Designing an antibody against a bacterial thioredoxin family protein

Target, whose residues carry no prefix: MNKNKLRIELLLASPPTGKCQKLLNMVESIKDEVDRDVKLDVYFAGSSNTKTPSEGYKKAVRSKRIRIPASFVNGEKFSEKKIPKKEDFINKISQY

Starting antibody Fv, numbered sequentially along its heavy (H:) and light (L:) chains: VH: EVQLVESGGGLVQPGGSLRLSCAASGFTISGRIMTWVRQAPGKGLEWVSVIYSRGNTYYADSVKGRFTISRHNSKNTLFLQMNSLRAEDTAVYYCARLGVNPESYVWGQGTTVTVSS VL: DIQMTQSPSSLSASVGDRVTITCRASQSILQLLNWYQQKPGKAPKLLIFAASKLLTGAPSRFSGSGSGTDFTLTISSLQPEDFATYYCQQYYSSGSYTFGQGTKLEIK

Folding the sequences together gives this model.
């Protein structure tokens, strides 16, 4: 397993404004601060997805009502509705 | 083989300047988080400075305004410009690649700076 | 800057002993804490990251625990090669990677 690779998935409104734009901006900042090969996939509610979501993302969306904005780290749901603190996001990343 | 090699240490008078170099091999420093850490004789490790992937820089309060971290991507080399040196800057200086991915951590073997009249 | 305070500053122990070293942060750092081993004349060597995760290749007798402000490094059965100084380091604050003052472990 390549420990340097990290996949972040976001589910946002289209266009992303308010909390969705805040989360997107936060994740872009985190990419610069974690020294990882970050793959960022952004999905928009109500739009077709041209990327293959993680199995964990598909399972979470299928089995639960997901509140926007939502984030996933390596297929594990990390946040929904509320914007996490940047430090909590980095802490989650450090566990992979 | 991934490696960091520091150079440029030596003896300097208080108020003087030195420029430390850290040559990287086995990875490119462009876009990486690079750090200087020092250790005074018989003392603990002290973080000195960091440069992030997009080039923003941070410094410990003890060196802020006197030291400048930079890199030259085509030479794959990190630098620490040290001005207005003081006796308390006497230490072994390590360069390191640090970050949130510990499998990528690399430390050099250090270069010695002695500030003495 | 987040202050990191280690305890004890030094200790002596025998081969086979269980050794515990603690580190306290001046504010919560979540689990963003490393433990290093440093032998005289050498660069530090990472042992534990994310407070509790053992680096690949590090001996399994080392373990870490803690979250928030209080952290512990444990050596379950001390070996002669474990004579070294141990440091904790926080990486919680962007642009600040402060270390504890160190714990010197001497083996009888």

All structures and binding effects here are computed estimates that only experiments could confirm.

Variant 1. H:isoleucine 33 to tyrosine replaced a CDR-H1 side chain that rested against Glu33, Val34 and Asp35 of the target. In the prediction, this seemed to hurt binding badly. No reliable pose emerged, leaving it unclear how the larger ring would sit, and the starting design stayed.

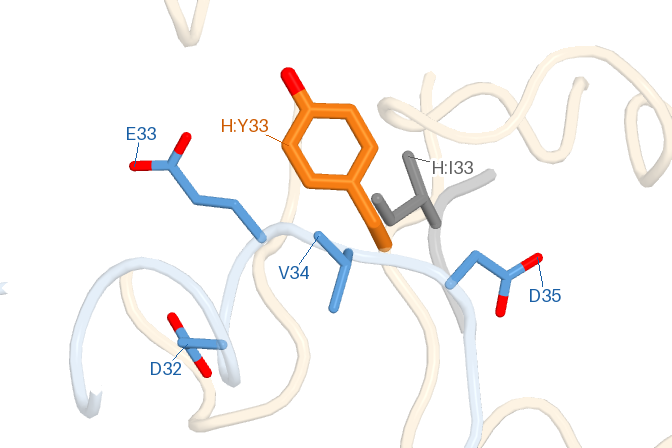
H:Ile33 to Tyr near target Asp32, Glu33, Val34 and Asp35, with the old side chain gray, the new one orange and the target's residues blue. Each close-up shows one of several predicted models, with close polar atoms joined by dashes; only those that persist from model to model count as bonds in the text.

Variant 2. H:isoleucine 33 to tyrosine was paired with H:glutamate 103 to phenylalanine in CDR-H3, where the glutamate lay against Lys3. Predicted binding was impaired relative to the start. The drop was smaller than with tyrosine alone, hinting that phenylalanine was useful, but the placement remained too uncertain to show why.

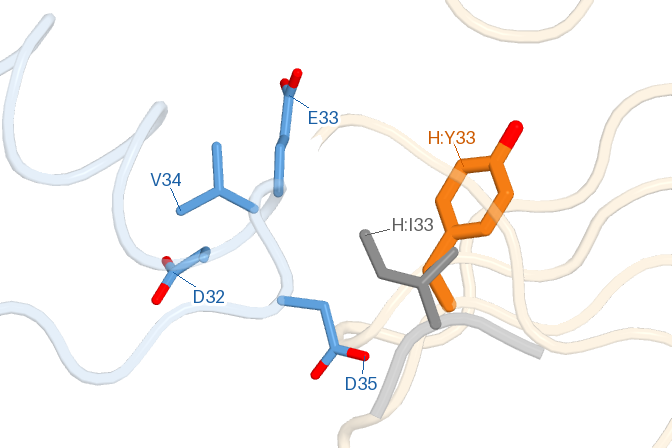
H:Ile33 to Tyr beside the target stretch from Asp32 to Asp35.

Variant 3. H:isoleucine 33 to aspartate came with two CDR-H2 mutations, H:serine 53 to glycine and H:arginine 54 to lysine. The serine had hydrogen-bonded to the backbone of Asp32, and the arginine had formed a salt bridge with its side chain. The modelled antibody became far less sticky, with no dependable pose. An aspartate facing acidic residues could have been repelled, and glycine had no hydroxyl to offer, though these effects could not be separated.

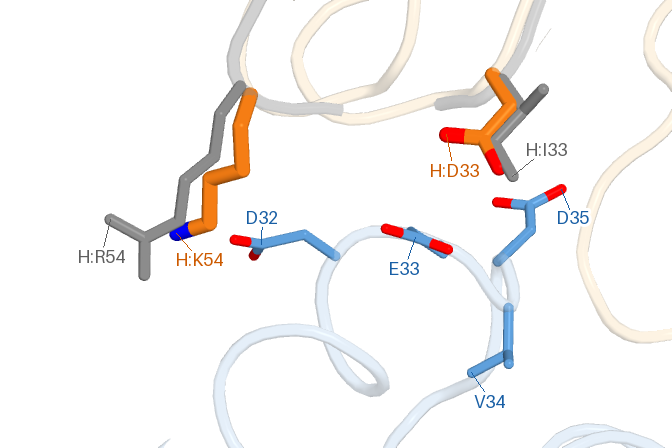
H:Ile33 to Asp and H:Arg54 to Lys, laid onto the earlier pose near target Asp32 to Asp35.

Variant 4. H:valine 100 to arginine exchanged a compact CDR-H3 residue, nestled against Val34 and Ser94, for a long, positive one. This seemed to hurt predicted binding severely. The model settled on no convincing complex, so contacts offered no explanation, and the starting design remained in place.

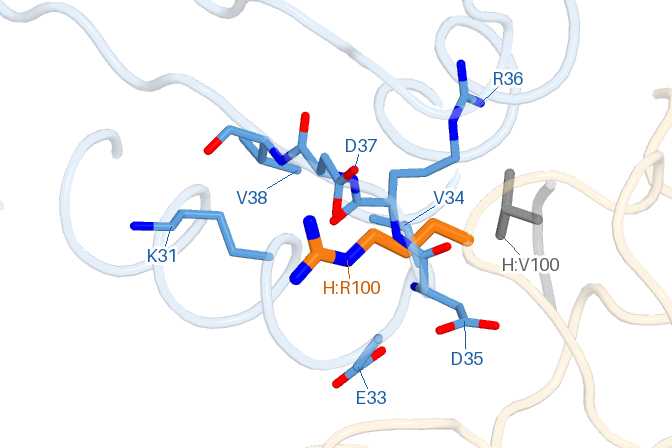
H:Val100 to Arg, laid onto the earlier pose near target Glu33, Val34, Asp35 and Arg36.

Variant 5. H:valine 100 to arginine and H:glutamate 103 to phenylalanine were combined with L:serine 94 to threonine in CDR-L3, where the serine hydrogen-bonded to Glu33. Computed binding was greatly improved, and all three mutations were carried forward.

H:Arg100 formed a salt bridge with Glu33 while lying against Val34 and Ile90, and H:Phe103 met Lys3 and Tyr96. L:Thr94 kept the hydrogen bond and added packing on Glu33. Asp35 lost its salt bridge to H:Arg32 but gained hydrogen bonds with H:Asn101 and H:Ser104. Arginine plausibly suited this mixed patch, with a charged tip for the acid and a hydrocarbon stem for the nonpolar residues. Since it had fared badly alone, the credit belonged to the combination.

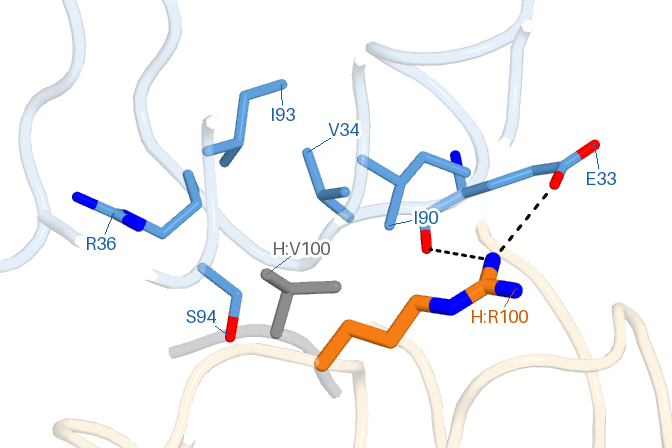
H:Val100 to Arg among target Glu33, Val34, Ile90 and Ser94.

Variant 6. H:tyrosine 52 to arginine, L:leucine 30 to arginine and L:leucine 32 to methionine came next. The tyrosine had leaned on Glu33, while the CDR-L1 leucines covered a helix, L:Leu30 at Glu87, Asp88 and Asn91, and L:Leu32 at Ile90 and Asn91. The antibody was predicted to be much less sticky than variant 5 and could not be placed reliably. Perhaps close packing mattered more here than adding positive charges near acids.

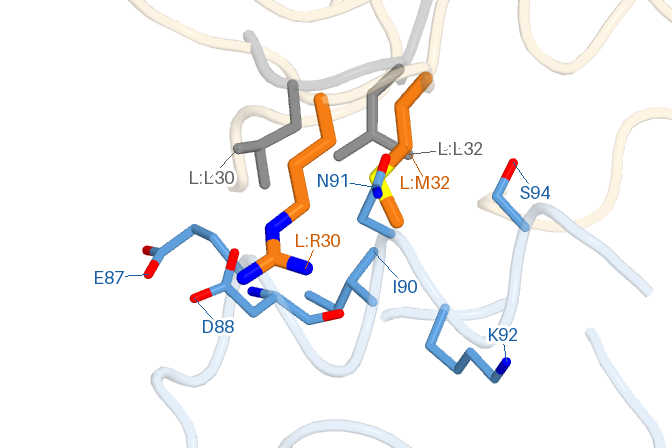
L:Leu30 to Arg and L:Leu32 to Met, laid onto the earlier pose near target Glu87, Asp88, Ile90 and Asn91.

Variant 7. H:asparagine 101 to isoleucine accompanied L:threonine 94 to aspartate. The asparagine had hydrogen-bonded to Asn4 and the Asp35 backbone, and the threonine to Glu33. The pair seemed to hurt modelled binding greatly and was dropped. The pose shifted, taking H:Ile101 toward Val34, Ile90 and Ile93, while H:Ile33 and H:Arg100 both lost Val34. L:Asp94 sat close to the equally negative Glu33. That repulsion and the missing bond to Asn4 probably outweighed the new nonpolar packing.

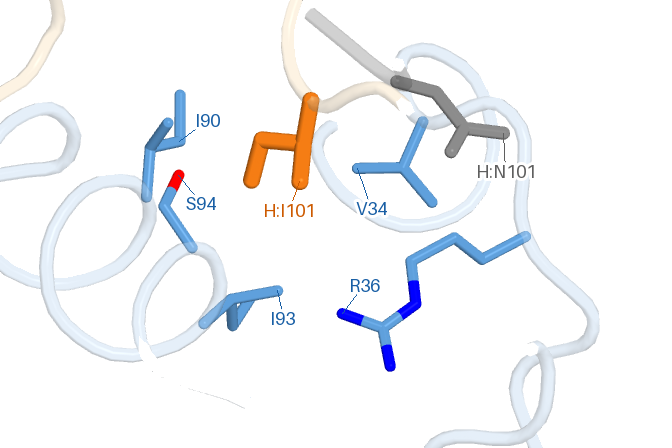
H:Asn101 to Ile near target Val34, Ile90 and Ile93, with the old binder laid onto the new pose.

Variant 8. H:isoleucine 33 to glycine, H:phenylalanine 103 to serine and H:serine 104 to phenylalanine altered residues that touched Glu33 through Asp35, Lys3 and Tyr96, and Asp35, respectively. Predicted binding was sharply impaired, so variant 5 stayed. In a different pose, H:Gly33 only grazed Asp32, H:Ser103 scarcely reached Glu33, and H:Phe104 found no lasting partner. Removing two substantial side chains likely left too little to hold the original arrangement.

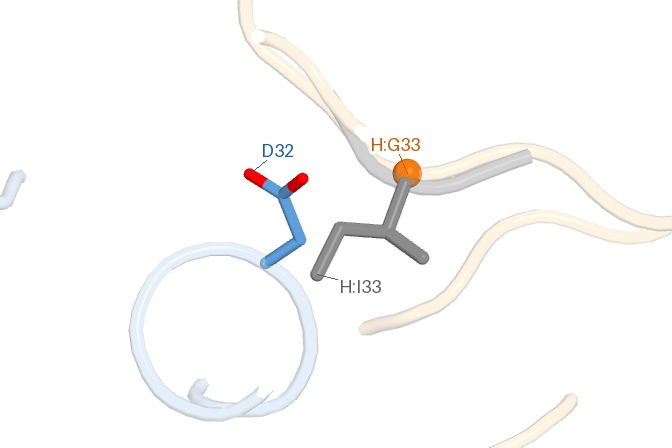
H:Ile33 to Gly near target Asp32, with the old binder laid onto the new pose.

Variant 9. H:isoleucine 33 to tyrosine was tried alone on variant 5, where the isoleucine still covered Glu33, Val34 and Asp35. It made the modelled antibody far less sticky and was set aside. The ring merely brushed Asp35. H:Arg100 also lost Val34, and the hydrogen bonds from H:Ser104 to Asp35 and from L:Tyr91 to Ser94 disappeared. The tyrosine apparently fitted these surroundings poorly and disturbed other contacts.

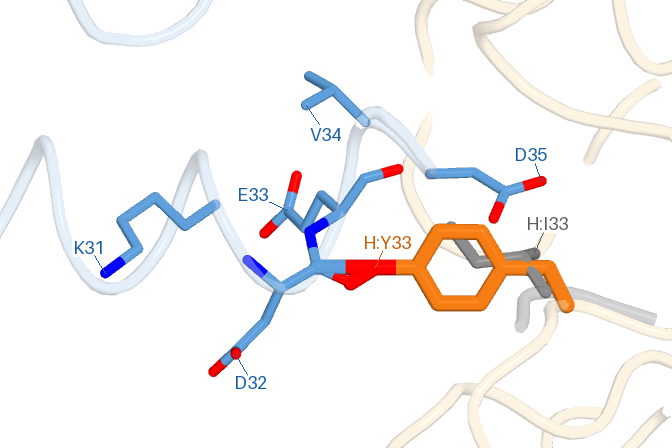
H:Ile33 to Tyr alongside target Lys31 through Asp35.

Variant 10. H:isoleucine 33 to tyrosine was joined by H:leucine 98 to isoleucine, at a CDR-H3 position with no consistent target contact. Together they seemed to help predicted binding, and this became the best design so far.

H:Tyr33 now packed against Glu33 and Asp35. H:Ser53 and the H:Arg54 backbone gained hydrogen bonds to Asp32, although H:Ser104 lost its bond to Asp35. H:Ile98 made no steady contact either, yet it was the only difference from variant 9. Its branching near the backbone may have adjusted the loop to accommodate the tyrosine. It was never tried alone.

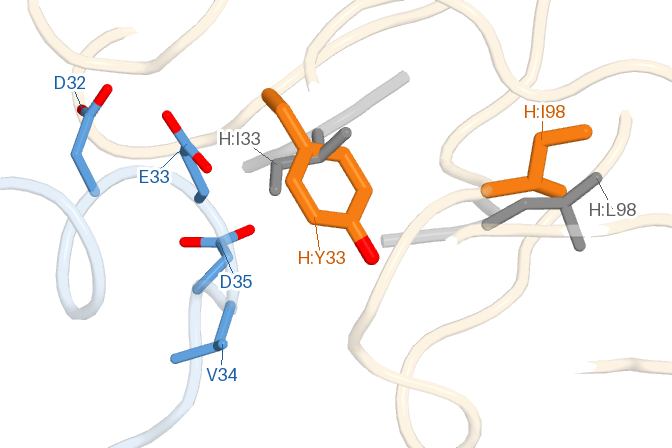
H:Ile33 to Tyr and H:Leu98 to Ile, with target Asp32 through Asp35.

Variant 11. H:tyrosine 33 to methionine and H:tyrosine 52 to leucine replaced two rings that lay on Glu33, the first also on Asp35. Computed binding was heavily impaired compared with variant 10. Methionine kept its position's packing, and H:Arg32 gained a salt bridge with Asp37, but H:Leu52 hardly reached the target and the recently gained bonds to Asp32 vanished. The rings may have helped hold CDR-H2 against that aspartate.

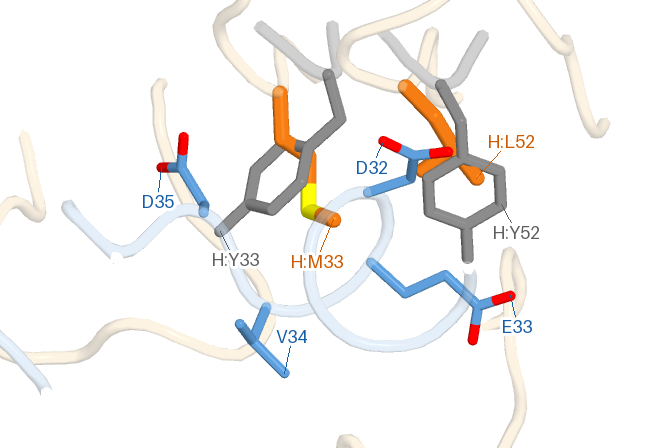
H:Tyr33 to Met and H:Tyr52 to Leu, facing target Asp32 through Asp35.

Variant 12. H:glycine 31 to asparagine was paired with L:lysine 53 to phenylalanine in CDR-L2. The glycine had just skimmed Asp35, while the lysine lay along Gln95 and hydrogen-bonded to its backbone. The antibody was predicted to be far less sticky, and no trustworthy pose was found. Phenylalanine could not donate that hydrogen bond, a possible cause, though replacing the glycine might also have strained CDR-H1.

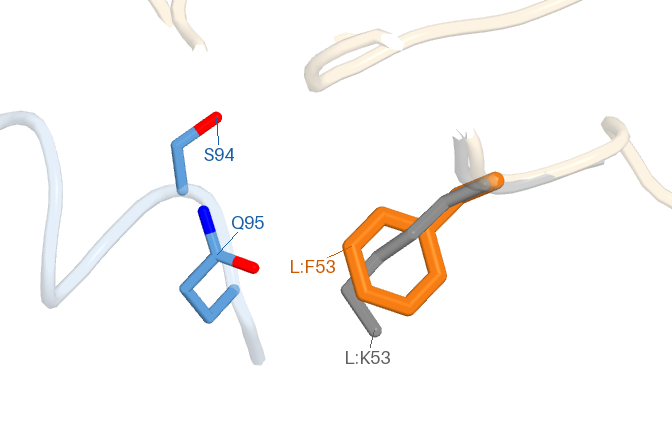
L:Lys53 to Phe, laid onto the earlier pose beside target Ser94 and Gln95.

Variant 13. H:tyrosine 33 to lysine, at the Glu33 and Asp35 contact, came with L:glutamine 31 to asparagine, which shortened a hydrogen-bonding partner of Asn91. These seemed to hurt predicted binding badly, leaving variant 10 in place. Without a credible pose, the cause was uncertain. Lysine's charge may not have made up for the ring's packing, or asparagine may have fallen short of Asn91.

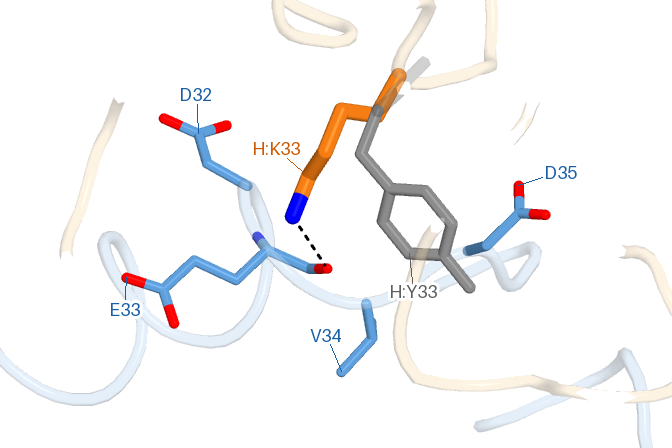
H:Tyr33 to Lys near target Asp32, Glu33, Val34 and Asp35.

Variant 14. L:tyrosine 91 to isoleucine replaced a CDR-L3 residue that hydrogen-bonded to the target's Ser94. Predicted binding was improved, making this the best design so far. The isoleucine had no steady target contact, so the contacts did not explain the gain. The bond was evidently dispensable, and a smaller side chain may have let nearby loops settle more comfortably.

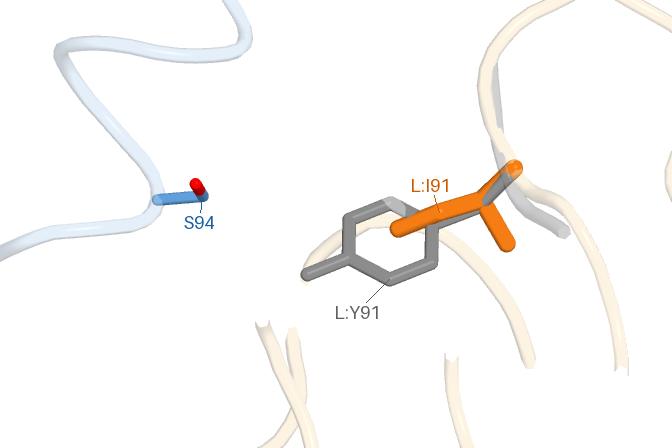
L:Tyr91 to Ile, shown with target Ser94.

Variant 15. H:tyrosine 33 to leucine and H:arginine 100 to leucine were made together. The tyrosine had rested on Asp35, and the arginine had spanned Glu33, Val34 and Ile90. The modelled antibody became much less sticky than variant 14. H:Leu33 touched Glu33 instead of Asp35, and H:Leu100 kept some packing but lost Val34 and the salt bridge to Glu33. H:Phe103 also lost its contacts with Asn4 and Arg36. Leucine probably lacked the reach and charge that served here, though either mutation could have contributed.

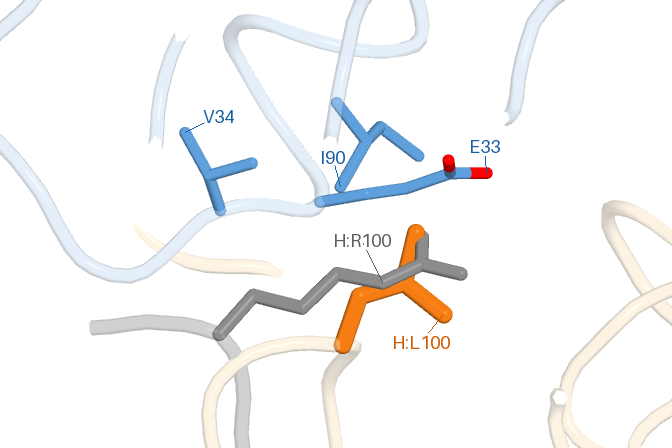
H:Arg100 to Leu beside target Glu33, Val34 and Ile90.

Variant 14 was the best overall, with a confidently modelled interface and far better predicted binding than the start. Its new residues were H:Tyr33, H:Ile98, H:Arg100, H:Phe103, L:Ile91 and L:Thr94.

Final sequence: VH: EVQLVESGGGLVQPGGSLRLSCAASGFTISGRYMTWVRQAPGKGLEWVSVIYSRGNTYYADSVKGRFTISRHNSKNTLFLQMNSLRAEDTAVYYCARIGRNPFSYVWGQGTTVTVSS VL: DIQMTQSPSSLSASVGDRVTITCRASQSILQLLNWYQQKPGKAPKLLIFAASKLLTGAPSRFSGSGSGTDFTLTISSLQPEDFATYYCQQIYSTGSYTFGQGTKLEIK

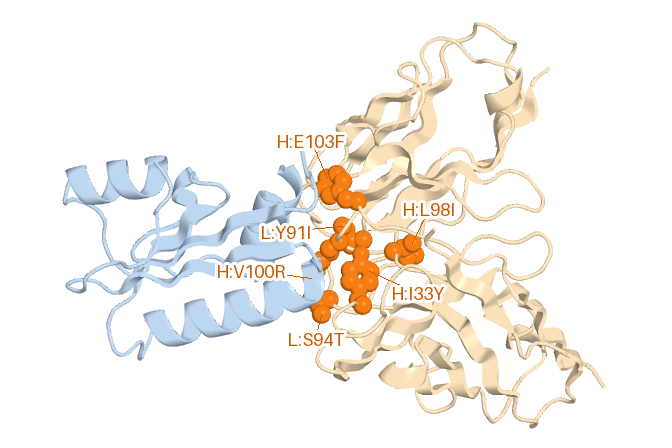
The whole final complex, with the target pale blue, the antibody pale orange and the side chains that differ from the start as orange spheres.

The predictions favored meeting the target's acidic stretch with positive charges, hydrogen bonds and broad side chains. H:Ser53 and H:Arg54 held Asp32. H:Arg100, H:Tyr52 and the small hydroxyl-bearing L:Thr94 surrounded Glu33, while H:Arg97, H:Tyr33 and the polar H:Asn101 met Asp35. Nearby, the aromatic H:Phe103 covered Lys3, Asn4 and Arg36. Along the helix from Glu87 to Gln95, the favored design kept packing from L:Leu30, L:Leu32 and L:Tyr92, and hydrogen bonds from L:Gln31 and L:Lys53.

The predictions argued against combinations that put acids near Glu33 or Asp35, shrank the main packing residues, or removed the polar side chains at H:101 and L:53. Positive charge alone was no guarantee, and context mattered: H:Arg100 was favored only alongside H:Phe103 and L:Thr94, and H:Tyr33 only once H:Ile98 was present.